User: My target is a DUF4148 domain-containing protein from Stenotrophomonas, possibly a single domain of it. Its site is mostly helical, with some loop, and I have a 67-residue minibinder against it.

Target: MRNINMRYFMTKLVITSALLIGSGSAVAQGGGAAQFGALGGTHAGNALACGATPEQAAKLRASHKAQAKTVFGAEAGFDQAYDTAEAQTQKKITDAWKKGQYKPTSEVCSELMKQVRS

Starting binder: SEAQKEFVRQAREQFSKATLDEAQELSRDVMSYLDELKKVTPDQSGVYRLKQAVKKLTIERVRKLNQ

Predicted complex (target, then binder):
Amino acid sequence: MRNINMRYFMTKLVITSALLIGSGSAVAQGGGAAQFGALGGTHAGNALACGATPEQAAKLRASHKAQAKTVFGAEAGFDQAYDTAEAQTQKKITDAWKKGQYKPTSEVCSELMKQVRS
Amino acid sequence: SEAQKEFVRQAREQFSKATLDEAQELSRDVMSYLDELKKVTPDQSGVYRLKQAVKKLTIERVRKLNQ
């Protein structure tokens, strides 16, 4: 199952890349800030669920945002798009964790706790 | 894990060729694809790790292009 899904992945990756590089599709334009914000919120939410303090999560959020800004900082409305997606996604993760509906794997927690302690 | 390693290898190859605009577009597209895969896969941690890998490749490429 996972290998079949990953082959499907690779086909999609190649087709998507070819379409956007060759065709100039604009469908995904302007979404980079929100996409990186959602990932940053997932990162911070997972860290909290793994036992990180609010201060440690805030450091992770700041670091993630600074990295995203190097790529997408010129997008109009970067701060608002990033911060909105970050907050919504962090809340979604922590709410699901508190309800017992979600728990990060031990591998995810090990990696995240290394980052917060360094 | 082998499929995840192959995904990252293919993505690294594509990012290594990209201009700044192409790297930004590739990043958006691959992230969107991974979000769609997230809806149909039980392996949520795997998708999370792939998204982190794509972010790393994007930042590394942008930094190289700015040098």
């Amino acid at each position: 199952m996972r290998n079949i899904n990953m082959r499907y992945f690779m086909t999609k990756l190649v087709i998507t890349s070819a379409l956007l590089i060759g065709s100039g599709s604009a469908v995904a334009q302007g979404g980079g800030a929100a996409q990186f914000g959602a990932l940053g919120g997932t990162h911070a939410g997972n860290a909290l669920a793994c036992g990180a303090t609010p201060e440690q999560a805030a450091k992770l959020r700041a670091s993630h945002k600074a990295q995203a800004k190097t790529v997408f900082g010129a997008e109009a409305g970067f701060d608002q798009a990033y911060d909105t997606a970050e907050a919504q996604t962090q809340k979604k993760i922590t709410d699901a964790w508190k309800k017992g509906q979600y728990k990060p794997t031990s591998e995810v927690c090990s990696e995240l706790m290394k980052q917060v302690r360094s | 894990s082998e499929a995840q390693k192959e995904f990252v290898r293919q993505a690294r190859e594509q990012f290594s060729k990209a201009t700044l605009d192409e790297a930004q577009e590739l990043s958006r597209d691959v992230m969107s694809y991974l979000d769609e895969l997230k809806k149909v896969t039980p392996d949520q941690s795997g998708v999370y790790r792939l998204k982190q890998a794509v972010k790393k490749l994007t930042i590394e490429r942008v930094r190289k292009l700015n040098q």

Advisor: The site mixes hydrophobic target residues, such as Phe9, Phe36, Leu39, Val71 and Phe72, with polar ones, such as Gln35, His43 and Glu107. All structures and binding outcomes here are computed predictions, not measurements. Each mutant is compared with the template, meaning the best design so far.

User: Binder Glu25, in helix 2, rests against target Leu20. Is E25Q harmful or helpful to the complex?

Advisor: Helpful, by a large predicted margin, so this mutant becomes the template. Gln25 only grazes target Ala28. The benefit may come from removing a negative charge near a hydrophobic surface, since no substantial contact appears.

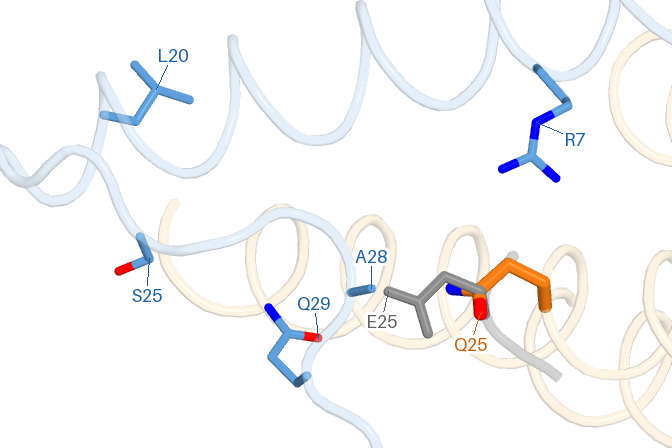
E25Q, with the old side chain gray, the new one orange, and target residues including Leu20 and Ala28 blue. Here and below, any dashes link polar atoms that lie close in one sampled model; some don't hold up in repeat predictions, and the text doesn't count them.

User: Binder Arg28, in helix 2, lies against target Phe72, and its backbone hydrogen-bonds to target Gln35. Is the binder improved by R28E?

Advisor: It appears not; predicted binding worsens sharply. No reliable bound arrangement emerges. Glutamate is shorter and oppositely charged, so it probably cannot replace arginine against an aromatic ring.

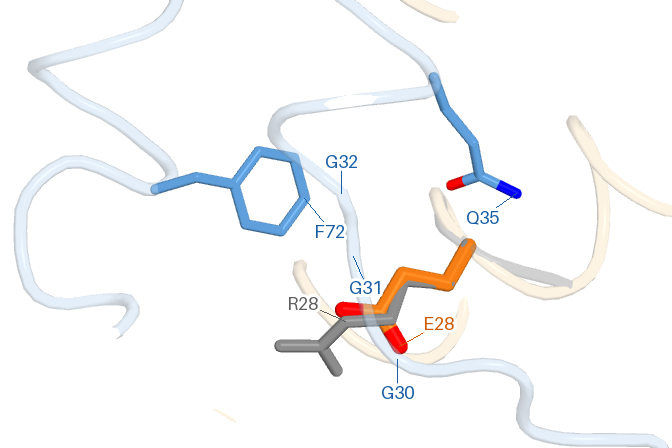
R28E overlaid on the template's pose, near target Gly32, Gln35 and Phe72.

User: Take that arginine together with binder Ile59, which touches target Gln67 from helix 3. Label the R28N and I59Q mutant as gain, loss or neutral.

Advisor: A large predicted loss, with no dependable placement on the target. Neither substitution is isolated, though a second setback on replacing Arg28 fits a need for its long side chain.

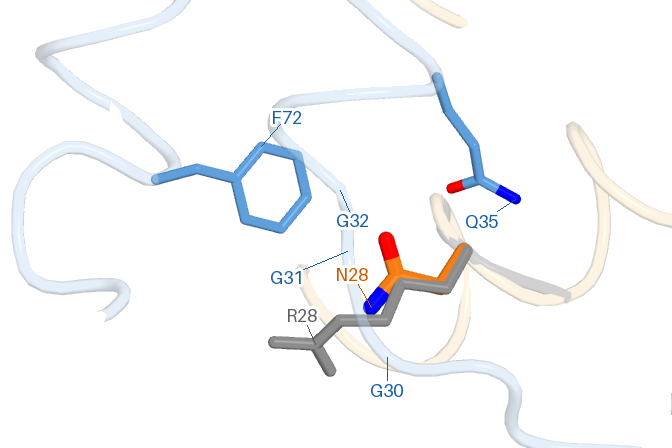
R28N overlaid on the template's pose, beside target Gln35 and Phe72.

User: In binder helix 2, Glu22 has no steady target contact and Asp29 just brushes target Ala28. Would ordering E22P with D29E give me a better binder?

Advisor: No, a much worse one is predicted, and its position is uncertain. Proline might disturb the helix, or the longer glutamate might fit poorly, but their effects cannot be separated.

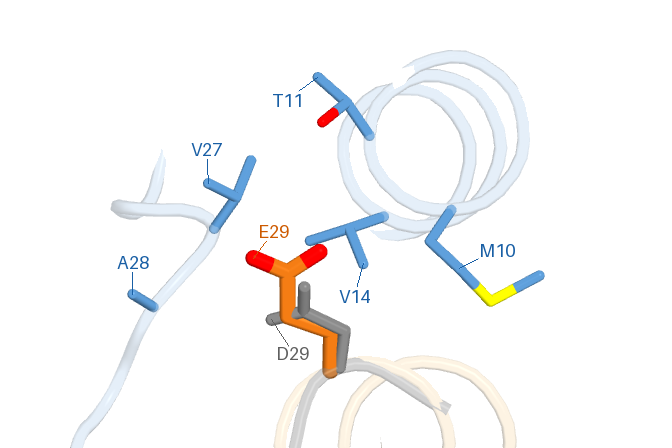
D29E placed on the template's pose, near target Met10, Val14 and Ala28.

User: Binder Gln14, in helix 1, makes no consistent contact with the target. Does the Q14V mutant bind less well than the template?

Advisor: Yes, far less well in the prediction, which settles on no clear complex. Contacts do not explain this, although valine's branching close to the backbone generally suits helices poorly.

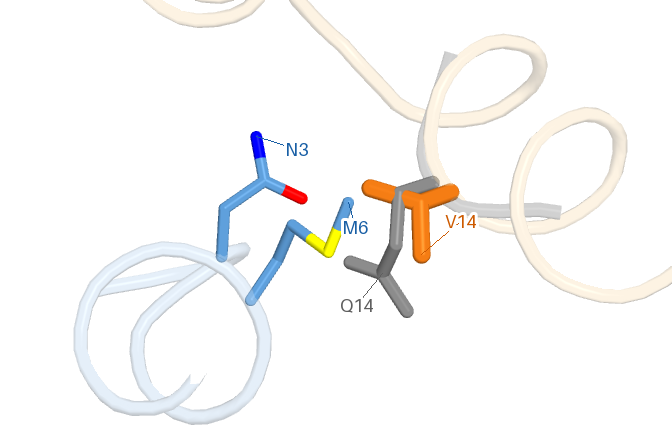
Q14V placed on the template's pose, with target Asn3 and Met6.

User: Binder Ala18 sits in a loop and has no regular partner on the target. Where does A18R stand relative to the template?

Advisor: Far behind in predicted binding, with no trustworthy docked position. No lost contact accounts for it; perhaps the loop cannot accommodate a large, charged residue.

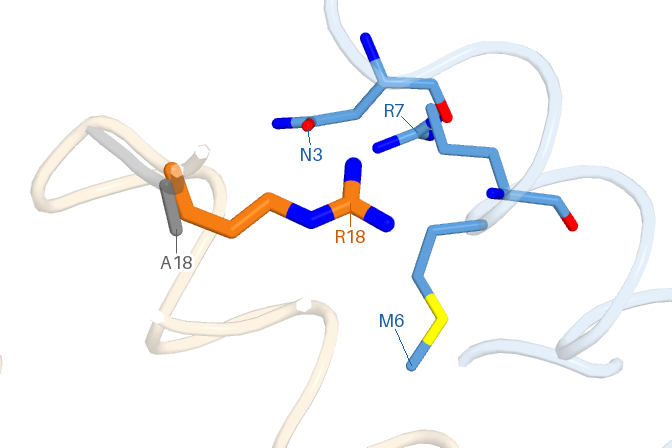
A18R superimposed on the template's pose, with target Asn3, Met6 and Arg7.

User: Binder Leu26, in helix 2, also lacks a steady target contact. Is L26M harmful or helpful?

Advisor: Very harmful, as modelled, leaving the binding geometry unresolved. The contacts offer no explanation for so large an effect from a conservative substitution.

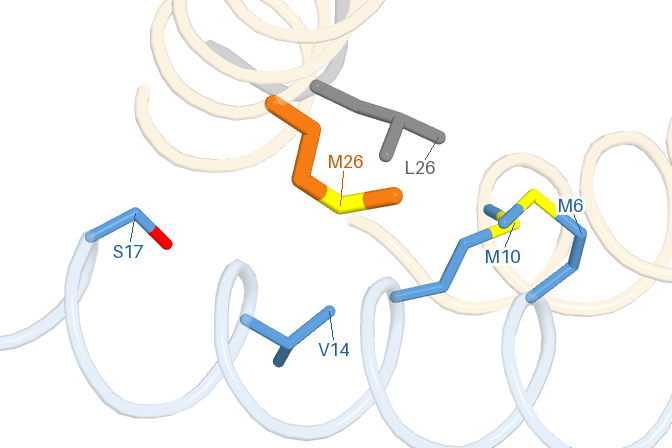
L26M with target Met6, Met10, Val14 and Ser17.

User: Binder Gln24, in helix 2, hydrogen-bonds to the backbone of target Val71 and leans on target Phe72. Does Q24A improve the binder?

Advisor: It appears not; predicted binding worsens. The binder shifts, and Ala24 hardly reaches either residue. A methyl group cannot make that hydrogen bond, which likely helps hold helix 2 in place.

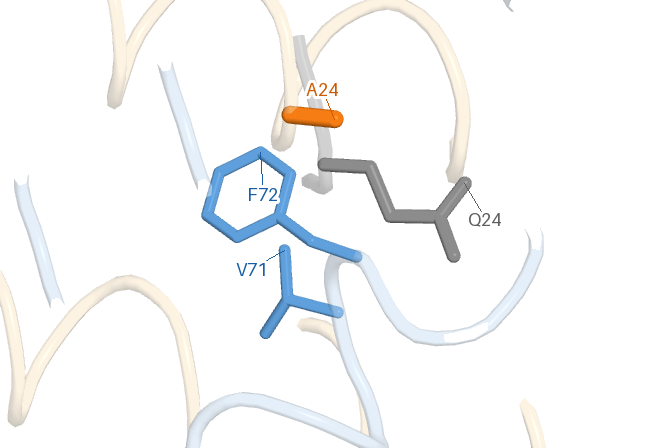
Q24A beside target Val71 and Phe72.

User: Binder Lys55, in helix 3, contacts target Phe36, Leu39 and Gln67, and hydrogen-bonds to target His64 and Gln67. Is K55A a gain, a loss or neutral?

Advisor: A predicted gain, and K55A joins E25Q in the template. Ala55 keeps the contact with target Phe36, which binder Ile59 now also reaches, while binder Lys51 leaves target Leu39. A small nonpolar residue may let the helix settle against the ring, and lysine's hydrogen bonds may not repay the cost of partly burying its charge.

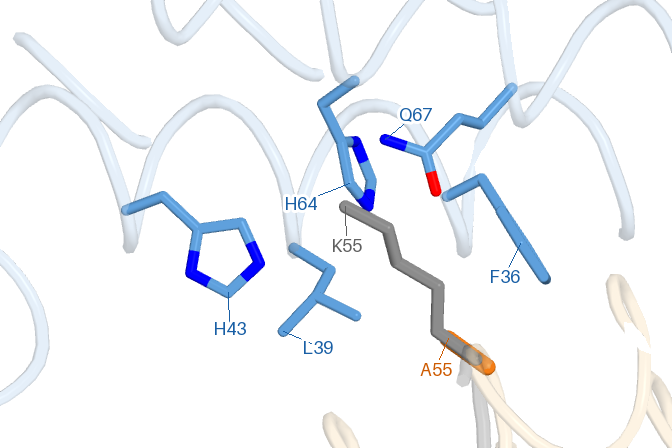
K55A among target Phe36, Leu39, His64 and Gln67.

User: Binder Glu6, in helix 1, has no stable target contact, while Gln24 still engages target Val71 and Phe72. Would E6L with Q24H give me a better binder?

Advisor: No, it is expected to be much worse, and no convincing complex forms in the prediction. Histidine may miss glutamine's hydrogen-bond geometry, which would agree with Q24A, but E6L could also contribute.

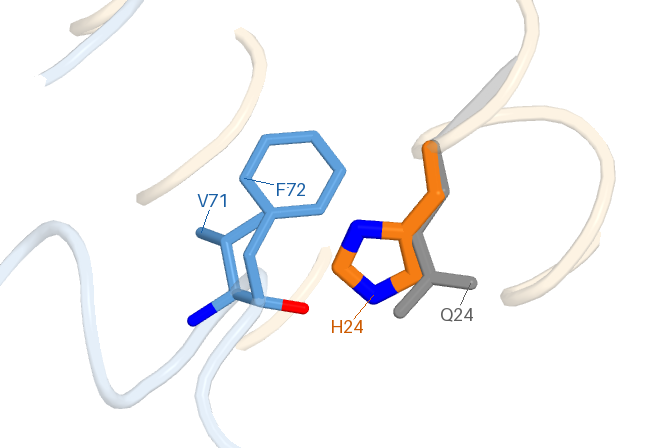
Q24H overlaid on the template's pose, beside target Val71 and Phe72.

User: Binder Tyr48, in helix 3, nestles among target Leu39, Thr42, His43 and Val108, hydrogen-bonding to the histidine. Does Y48N bind less well than the template?

Advisor: Yes, much less well by prediction, and the binder cannot be reliably placed. Asparagine is probably too small and polar to fill the space the ring occupies.

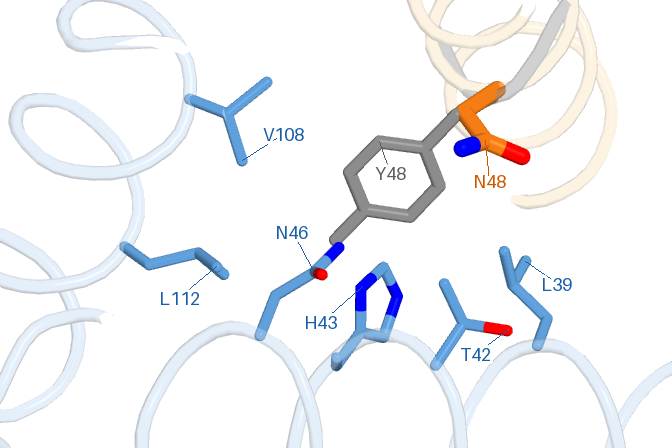
Y48N set on the template's pose, among target Leu39, Thr42, His43 and Val108.

User: Binder Thr58, in helix 3, touches target Phe36 and Val71. Where does T58S stand against the template?

Advisor: Far behind in computed binding, with no well-defined pose. Serine keeps the hydroxyl but lacks the methyl group, suggesting that this small piece of hydrophobic packing matters.

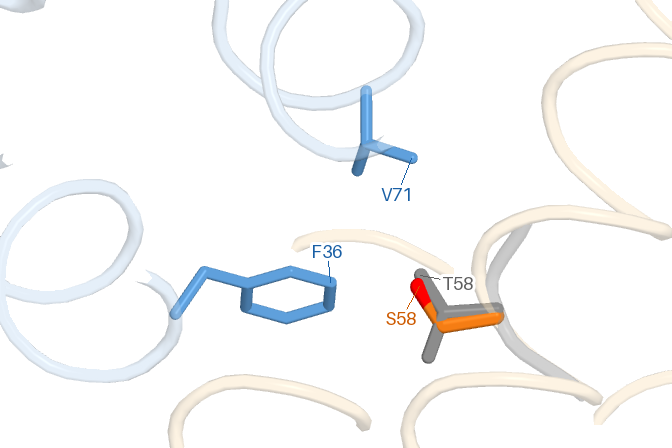
T58S set on the template's pose, with target Phe36 and Val71.

User: Binder Ser32, in helix 2, hydrogen-bonds to target Gln35. Does S32D harm or help the complex?

Advisor: Neither; the prediction is roughly neutral, and the template keeps serine. The binder shifts, but Asp32 still hydrogen-bonds to target Gln35, which may be why either residue serves.

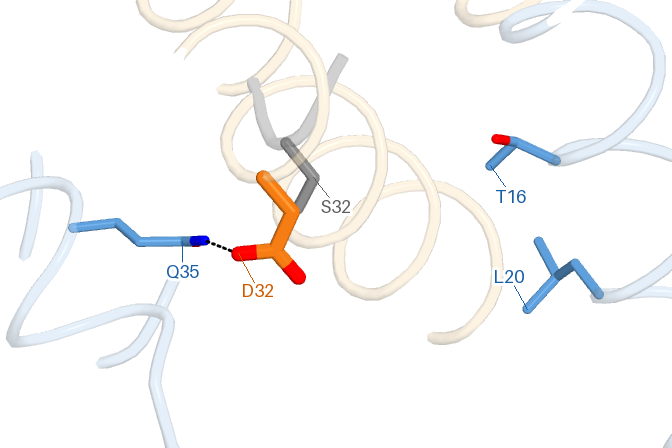
S32D with target Thr16, Leu20 and Gln35.

User: Binder Ala55 touches target Phe36, whereas binder Glu6 has no steady partner. Is the binder improved by E6V with A55L?

Advisor: It appears not; modelled binding worsens greatly. Val6 meets target Met6, and Leu55 meets target Phe36 and His64. The pose moves, bringing binder Arg28 against target Gly31, Gly32 and Gln35 but taking binder Ile59 off target Phe36. Leucine's bulk may displace helix 3, though E6V cannot be excluded. New contacts need not mean a better fit.

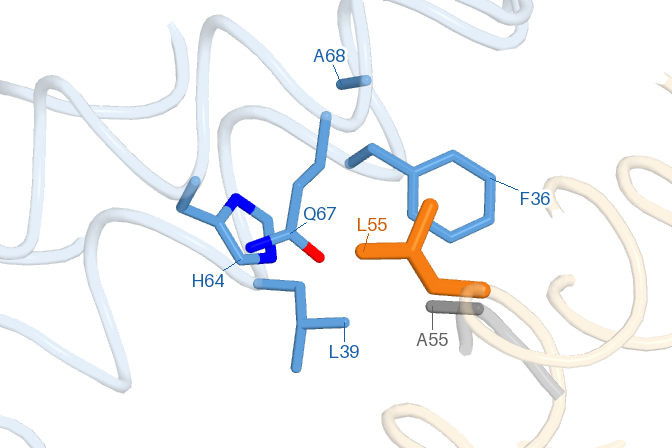
A55L among target Phe36, Leu39, His64 and Gln67.

User: Binder Val30, in helix 2, skims target Phe9 and Leu13, and binder Arg49, in helix 3, forms a salt bridge with target Glu107. Label V30L with R49L as gain, loss or neutral.

Advisor: Neutral in the prediction, so neither is kept. Leu30 has no lasting target contact, while Leu49 lies against target Glu107, Val108 and Glu111. Binder Ser45 and Tyr48 pick up target Thr105 and Leu112 respectively, and binder Ile59 loses target Val71. The added packing may offset the missing salt bridge.

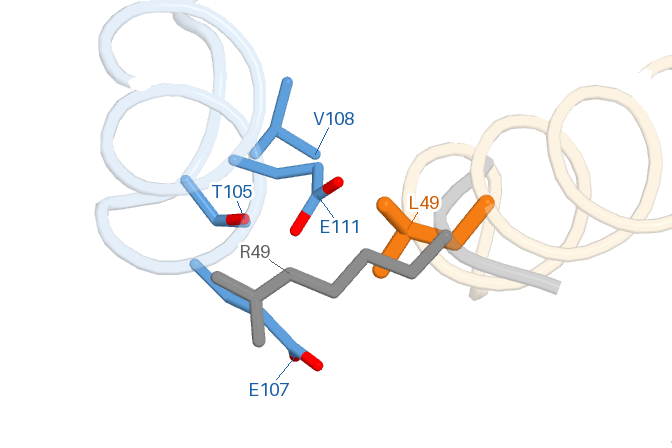
R49L near target Glu107, Val108 and Glu111.

User: Binder Tyr48 hydrogen-bonds to target His43, and binder Arg49 pairs with target Glu107. Does Y48F with R49L bind less well than the template?

Advisor: No, about as well by prediction, and the template stays. Phe48 retains tyrosine's packing and adds target Leu112, while Leu49 touches target Glu107 and Glu111. In the shifted pose, binder Ser45 meets target Thr105, and binder Gln52 hydrogen-bonds to target His43 and Glu111. Alongside Y48N, this suggests the ring matters more than its hydroxyl, although the new bonds may compensate.

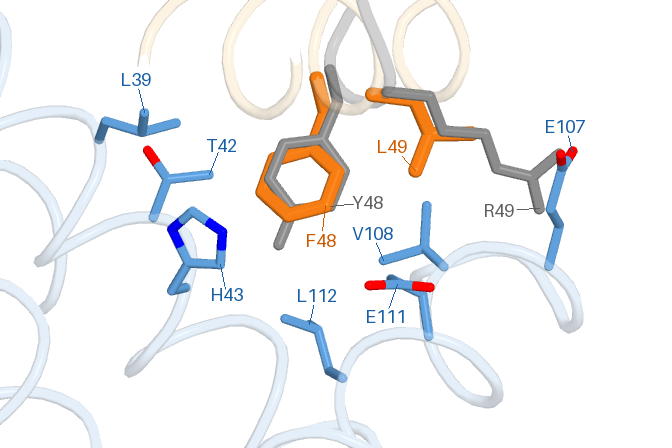
Y48F and R49L with target Leu39, His43, Glu107, Glu111 and Leu112.

User: In binder helix 3, Ser45 lightly touches target Thr105 and Val108, and Gln52 rests on target His43. Would ordering S45N with Q52S give me a better binder?

Advisor: Yes, a better one is predicted, and both enter the template. Asn45 hydrogen-bonds to target Tyr102 and the backbone of target Lys103 and Thr105, and fits against target Pro104, Thr105 and Val108. Ser52 only grazes target Leu39 and His43, while binder Arg49 gains target Val108. An amide can both donate and accept hydrogen bonds, which plausibly suits this target loop, but neither substitution is tested alone.

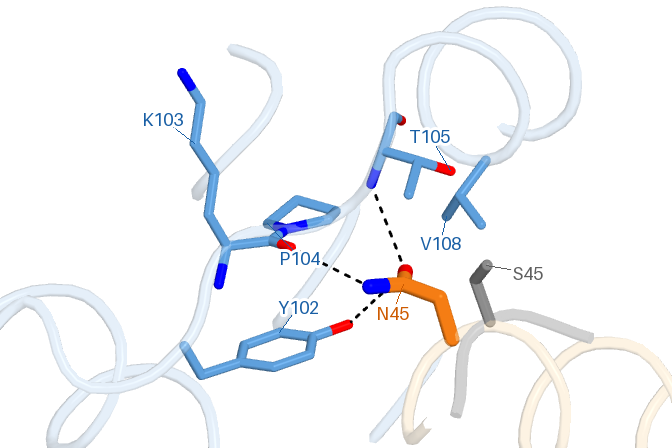
S45N with target Tyr102, Lys103, Pro104, Thr105 and Val108.

User: Binder Met31, in helix 2, lies against target Gln35 and Phe36, and binder Thr58 against target Phe36 and Val71. Where does M31S with T58S stand?

Advisor: Far behind the template in predicted binding, with no credible placement. Both remove nonpolar surface beside target Phe36, but T58S alone is already very damaging in an earlier template, so the cost of M31S is unknown.

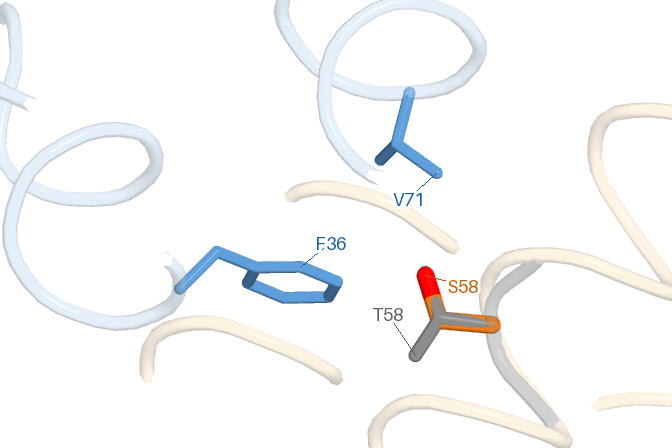
T58S superimposed on the template's pose, beside target Phe36 and Val71.

User: Binder Gln10, in helix 1, has no persistent target contact. Is Q10K harmful or helpful?

Advisor: Neither; it is computed to be roughly neutral and is not kept. Lys10 merely brushes target Met10, so exchanging these long, polar side chains probably changes little.

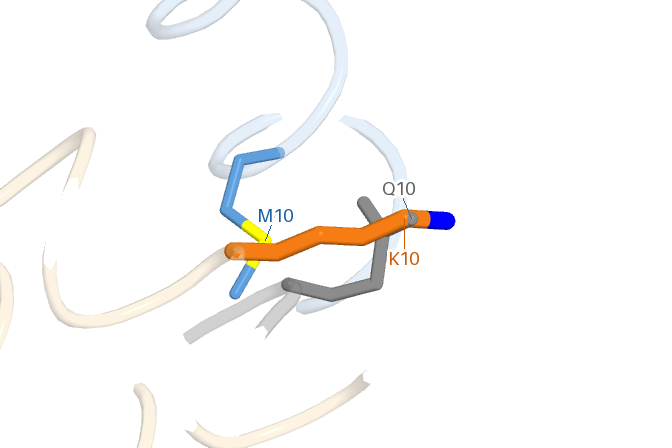
Q10K beside target Met10.

User: Which design is best overall?

Advisor: The one carrying E25Q, S45N, Q52S and K55A. It is predicted to bind far better than the start, and its interface is modelled with confidence.

Its sequence: SEAQKEFVRQAREQFSKATLDEAQQLSRDVMSYLDELKKVTPDQNGVYRLKSAVAKLTIERVRKLNQ

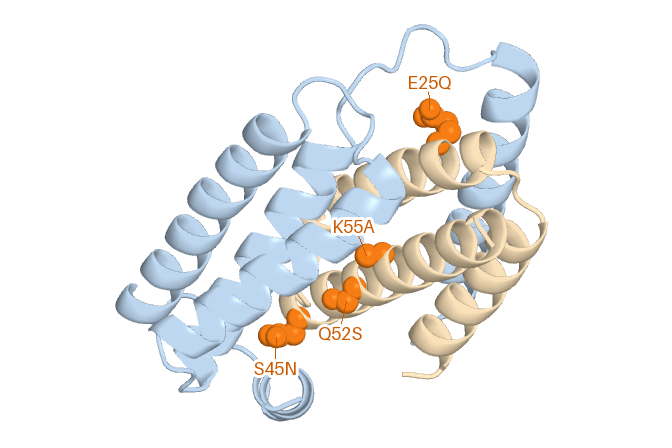
The whole final complex, with the target pale blue, the binder pale orange and the side chains that differ from the start as orange spheres.

User: What does this target want from a binder?

Advisor: The predictions favor an interface carried mainly by binder helices 2 and 3. Binder Met31, Ala55, Thr58, Ile59 and Val62 cover the hydrophobic patch around target Phe36 and Val71, with a small residue preferred at 55 and threonine's methyl at 58. Binder Gln24 and Arg28 supply long side chains against target Phe72, with the glutamine also bonding to the target backbone. Binder Phe7 and Tyr33 cover target Phe9, though neither is varied.

They also favor an aromatic ring at binder position 48, neutral glutamine over glutamate at 25, and asparagine at 45, facing the target loop, together with serine at 52. Binder position 32 tolerates another hydrogen-bonding residue, and 49 appears able to trade its salt bridge for packing.

The predictions argue against shortening binder residues 24, 28, 48 or 58 and, less certainly, against bulk at 55. They also call for caution at binder Gln14, Ala18 and Leu26, where the substitutions tried fare very poorly even though the original residues make no steady contact with the target.